Designing a Minibinder for a Pontibacter DUF4168 Protein

The target is a DUF4168 domain-containing protein from Pontibacter.

Target sequence: MELTKKVKGTIATAFVMASMCFGSAASAQGTATPQPQNQQQQIEDFSDEELKTFVQASAKAMTVQQKSQEEMMAVIEKENLSIDKFNEMIQAHQQQKLEEIEATPEEMAAFNTAAQQIVEMQPKVQEEVQQAIEEEGLTVDKFERIMLAYQQNPAVQAKVNELAEQMQ

Starting binder: EDLRKKASQLFNAILKSASSNDPFAIVYLRIQLRILQQKVLEDDDDDDGDDDDDDDDERAEIIFAILPVFMALNKLVRKK

Predicted starting complex, target first:
């Protein structure tokens, strides 16, 4: 059974993921070996060492992301507002329709308090993610450049996927 | 829907919000990211708790779909 029932869709443009499945035939594309000439000018010439570090830093950054989500939920729950109601209210706020939401004054106060606290958490979350990346030996700038290349360049994607598989 | 499609939509919403001065935009985006991530975890409710060896691609797929969104979201914080 698959992780998501719909994910089996076409992974044609697996912009960030894909090919790690290898399942595949797609691996046959991994023969994308090389167009060894000018296609590489988009690759930025990341070394295997840098790409291995990128994989390690990605795992750490994901841990930070998961912690930040747990902290956000705790803030909302502390205000005695259900997650579903908070989500409804924040969506309405984004549409500039918060005042059309059916909410009690207490719910409105809880929403504003929780949202403000979540805003105030963000500098800490950003610092934690920066720290996690730098502890692995990459600057955040380099990490983001590799990540962008992974999204845009099948050769980088294949190489990162190969390295991630080896580092299991 | 598709994890990849939803992640792309959220990434674009983050880029659009970069010009916004609404401090609560980041709260909305984090909620949307959590919903996306929780949807993925919902499927492992199949429960088995077994440990299929083939689930490895799904974890990497999740990481590399979510992480660009998370990194873009972190840039909205007073980075400027």

Every structure and outcome here is a computed prediction, not an experimental measurement.

Mutant 1. We look first at Y28N and R30N in helix 2 of the starting binder, our initial template, and the predicted call is greatly reduced binding. In the template, Y28 rests against target I90, Q91 and Q94, while R30 hydrogen-bonds to target S68 and Q122 and lies along M72. The mutant has no reliable placement on the target. Asparagine is probably too short for these roles, though either mutation could be responsible.

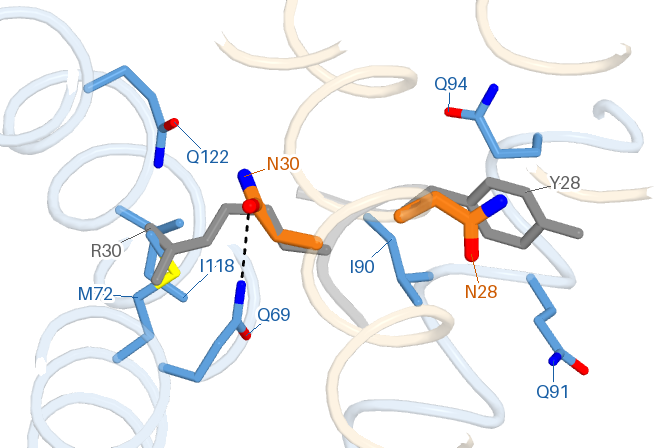
Y28N and R30N near target M72, I90 and Q122, with old side chains gray, new ones orange and target residues blue. Dashes in these pictures mark polar contacts in a single prediction; some don't hold up in repeat predictions, and the text doesn't count them.

Mutant 2. The combination of R30M, I31M and D43E is predicted to lower affinity. Binder M30 still touches target M72 but cannot replace arginine's hydrogen bonds. Binder M31 keeps target M72, F86 and N87 but loses I90, and the pose shifts. Position 43 has no stable contact in either form, so the losses at 30 and 31 are the likelier cause.

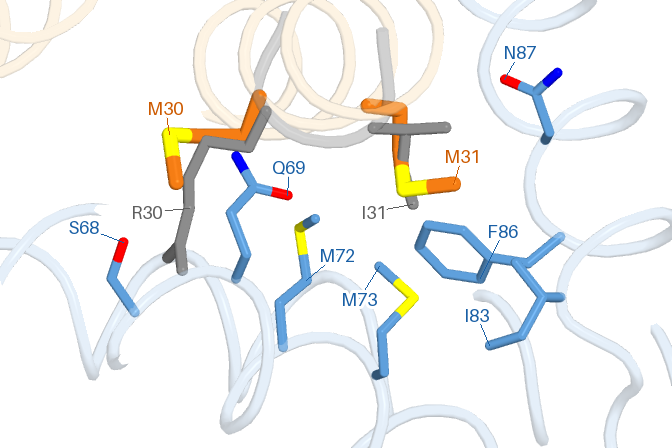
R30M and I31M near target S68, M72, F86 and N87.

Mutant 3. For E58V, I63K and N74V in helix 3, the computed binding verdict is neutral. Binder V74 lies against target Q126 as the asparagine did, and binder V77 now joins it. K63 makes fuller contact with target M62, while position 58 stays unengaged. These sites seem tolerant, and the template is unchanged.

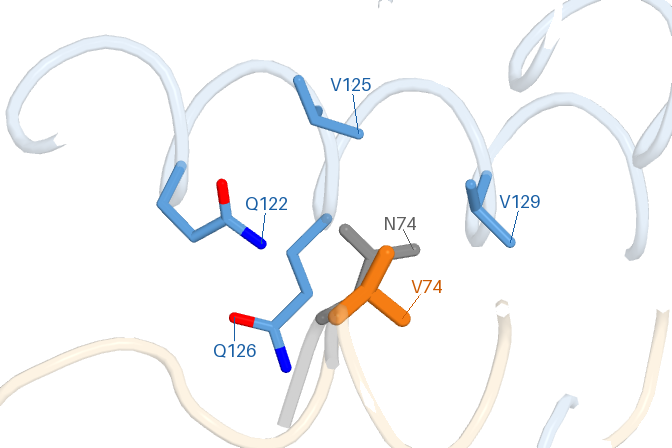
N74V near target Q122, V125, Q126 and V129.

Mutant 4. In the L3A, Y28F, K79Y mutant, the modelled interaction is greatly weakened. No dependable pose emerges, and of the three original residues only Y28 steadily touches the target. Its hydroxyl may matter beside the polar target residues Q91 and Q94, which would also fit mutant 1. No hydrogen bond is seen there, however, and the other mutations could disturb the binder's own fold.

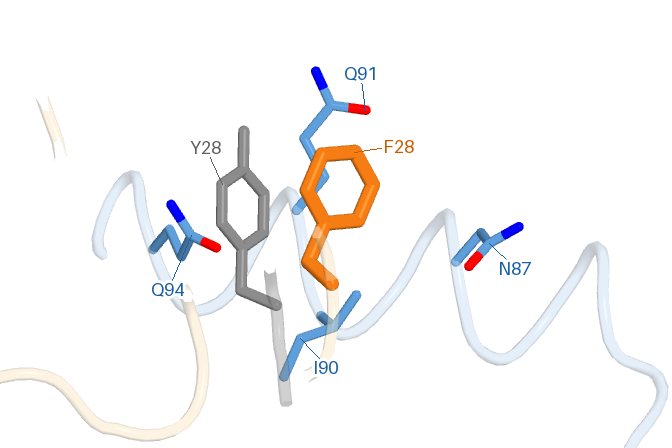
Y28F near target N87, I90, Q91 and Q94.

Mutant 5. With R34Y and K75R, the binder is predicted to hold the target more tightly. In helix 2, Y34 lies against target Q69 and M73, giving up M72; in helix 3, R75 preserves the salt bridge to target E144. Binder Q32 gains a hydrogen bond to target N87, which binder I35 now also touches, while R30 loosens from target S68 and I31 from target M72. A ring may suit the methionine surface, but neither mutation is tested alone. Both enter the template.

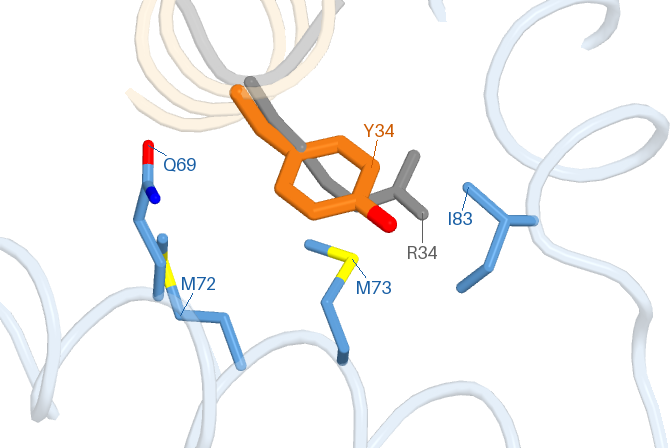
R34Y near target Q69, M72, M73 and I83.

Mutant 6. If the template receives L15R and K79N, it is expected to bind more strongly. Neither position, in helices 1 and 3 respectively, makes a lasting target contact before or after. Elsewhere, binder M71 picks up target V129, a contact also seen at the start, and binder F64 leaves target S58. These small changes do not explain the gain. Both mutations are carried forward.

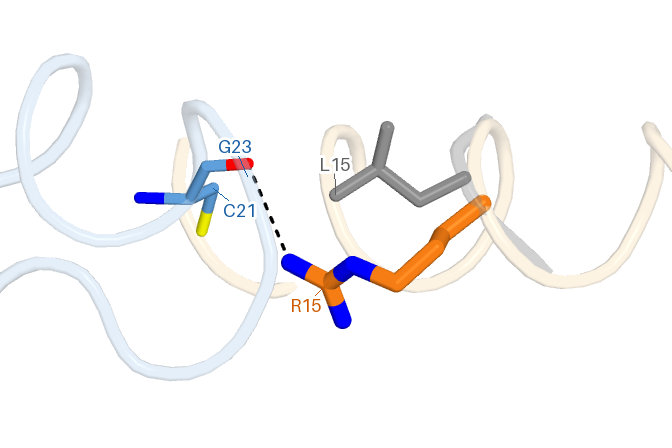
L15R with target C21 and G23, the old binder overlaid on the new pose.

Mutant 7. Next come F11Q and A72L, and the predicted call is essentially unchanged binding. F11, in helix 1, only grazes target M17, and glutamine gives that up; position 72 remains out of steady contact. The pose shifts, returning binder F64 to target S58 but bringing binder D57 near the like-charged target E165. These effects may be small or may cancel. Neither mutation is kept.

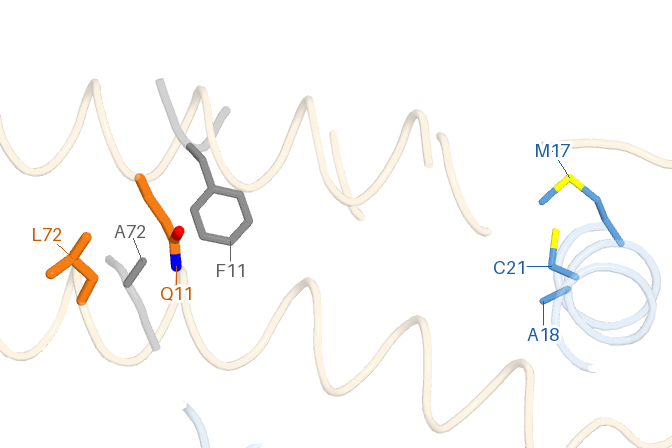
F11Q and A72L with target M17, A18 and C21.

Mutant 8. The pair R15V and V27R is predicted to lower affinity sharply. In helix 2 of the template, V27 nestles among target F86, I90, A115, I118 and V119, whereas R15 has no stable partner on the target. The mutant cannot be placed with confidence. The likeliest reason is that a long, charged side chain fits poorly in this hydrophobic pocket, though R15V may contribute.

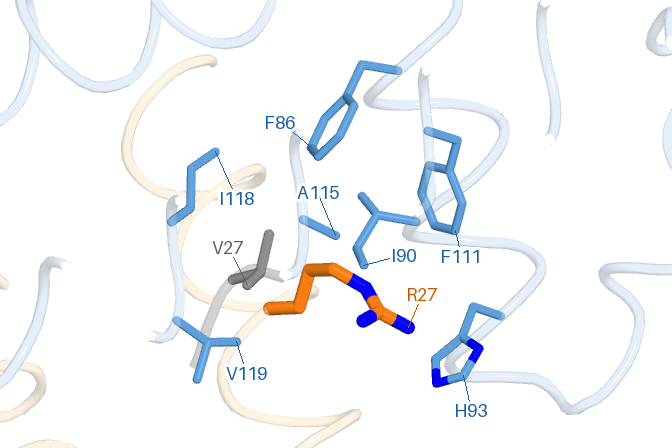
V27R overlaid on the template's pose, near target F86, I90, A115 and I118.

Mutant 9. For V27W and A65R, the computed verdict on binding is strongly unfavorable. Again there is no trustworthy pose. Tryptophan is hydrophobic but far larger than valine, so both replacements at 27 are consistent with a pocket that has little spare room. A65, in helix 3, makes no steady target contact, but an effect of arginine there cannot be excluded.

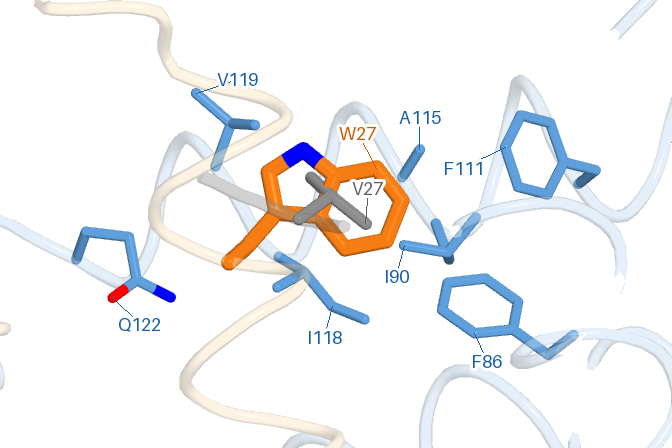
V27W near target F86, I90, A115, I118 and V119.

Mutant 10. In the I66V, R75A mutant, the predicted interaction is weakened. Binder V66 settles against target M62 and Q65, where isoleucine only skimmed Q65. Binder A75, however, loses the salt bridge to target E144 that both lysine and arginine supply. The missing charge pair plausibly outweighs the added packing, and the template stands.

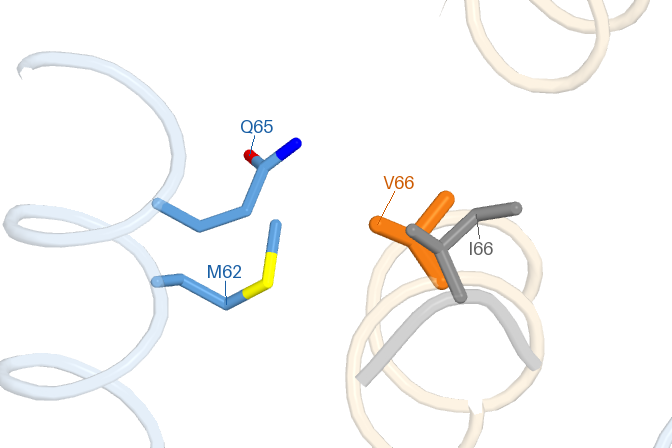
I66V near target M62 and Q65.

Mutant 11. With F11Q, L33N and D57E, the modelled binder appears to bind less tightly. Only glancing contacts change at these sites: position 11 trades target M17 for Q151, position 33 in helix 2 brushes target Q69 as well as Q65, and position 57 leaves target G9. The pose also shifts. Since mutant 7 tolerates F11Q, suspicion falls on the other two. Asparagine is a poorer helix former than leucine, so L33N might unsettle helix 2.

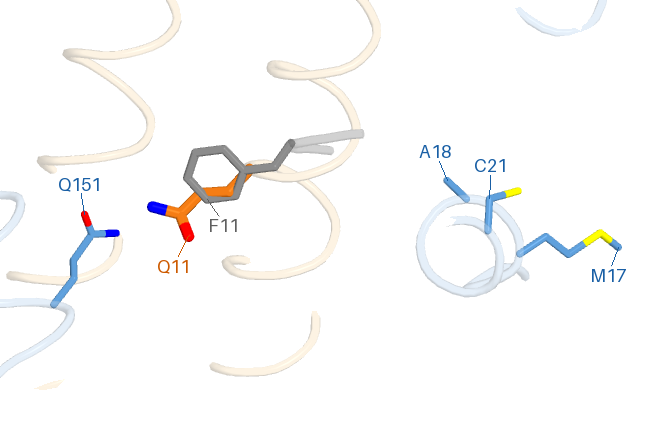
F11Q near target M17, A18, C21 and Q151.

Mutant 12. Given Q37N, L41K and P68A, the binder is expected to bind more strongly. In helix 2, N37 hydrogen-bonds to target Q69 instead of Q65, and position 41 stays unengaged. A68 touches target M147 as proline did, and may make helix 3 more regular. Binder I31 regains target M72 and binder F64 reaches target M62, while V27 loses target V119 and Y34 loses target I83. The credit cannot be divided, and all three mutations join the template.

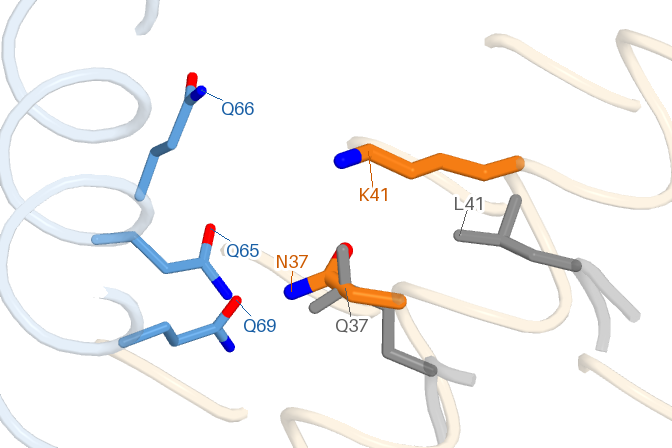
Q37N and L41K with target Q65, Q66 and Q69.

Mutant 13. Turning to L33N and R78L, the predicted call is greatly reduced binding. In the template, L33 merely brushes target Q65 and Q69, while R78 in helix 3 leans on target Q126. The mutant finds no convincing pose. Leucine may suit that polar contact poorly, compounding any helix penalty from L33N, but the two effects are not separated.

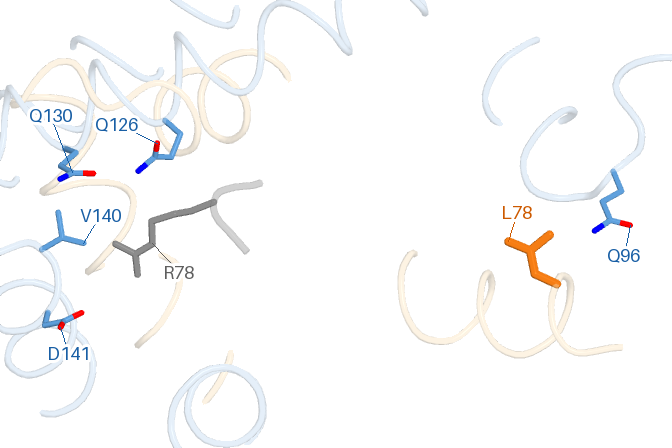
R78L overlaid on the template's pose, with target Q126, Q130 and D141.

Mutant 14. The pair S8Y and I63K is predicted to preserve affinity. Position 8 in helix 1 loses a faint contact with target A14, and K63 only grazes target M62, where isoleucine sits snugly. As in mutant 3, lysine at 63 seems acceptable without offering a clear benefit. The template stays as it is.

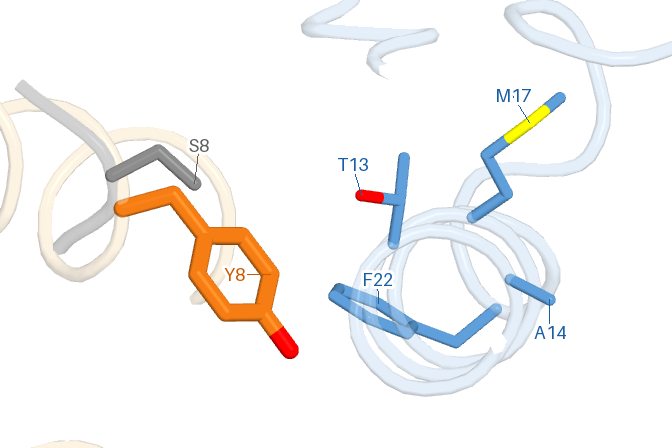
S8Y near target T13, A14, M17 and F22.

Mutant 15. For A18Y, L33N and R78L, the computed binding verdict is strongly unfavorable. A18, in helix 1, has no steady target contact in the template, and the other mutations again alter the residues facing target Q65, Q69 and Q126. No reliable pose results. The resemblance to mutant 13 points to the shared pair, which A18Y does not rescue.

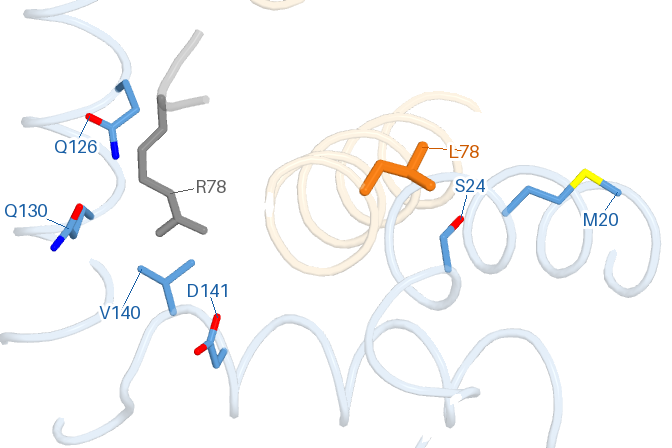
R78L overlaid on the template's pose, with target M20, S24, Q126 and D141.

The best design is mutant 12, which is predicted to bind far better than the starting binder. It carries L15R, R34Y, Q37N, L41K, P68A, K75R and K79N.

Final sequence: EDLRKKASQLFNAIRKSASSNDPFAIVYLRIQLYILNQKVKEDDDDDDGDDDDDDDDERAEIIFAILAVFMALNRLVRNK

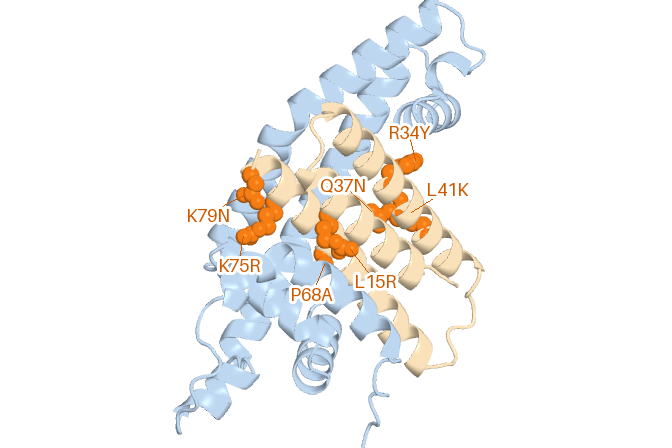
The final complex, with the target pale blue, the binder pale orange and side chains that differ from the start as orange spheres.

The predictions favor a binder that meets this target with helices 2 and 3. On helix 2, they favor a compact hydrophobic residue at 27 for the pocket formed by target F86, I90, A115 and I118, flanked by binder F24, Y28 and I31. Arginine at 30 both packs against target M72 and hydrogen-bonds to Q122, and tyrosine at 34 covers target Q69 and M73. Binder D22, in the preceding loop, and Q32 and N37 add hydrogen bonds to target H93, N87 and Q69, respectively.

On helix 3, the hydrophobic F64, L67, F70 and M71 cover a surface that includes target F54, M62, V129 and F143, although no mutant tests them. The favored design also has alanine at 68, a positive charge at 75 facing target D141 and E144, and arginine at 78 beside target Q126. Positions 63 and 74 appear more forgiving.

The predictions argue against bulky or charged residues at 27, replacing Y28 or R30, removing the charge at 75, and combining L33N with R78L. Because every mutant carries more than one mutation, each lesson about a single position remains an inference.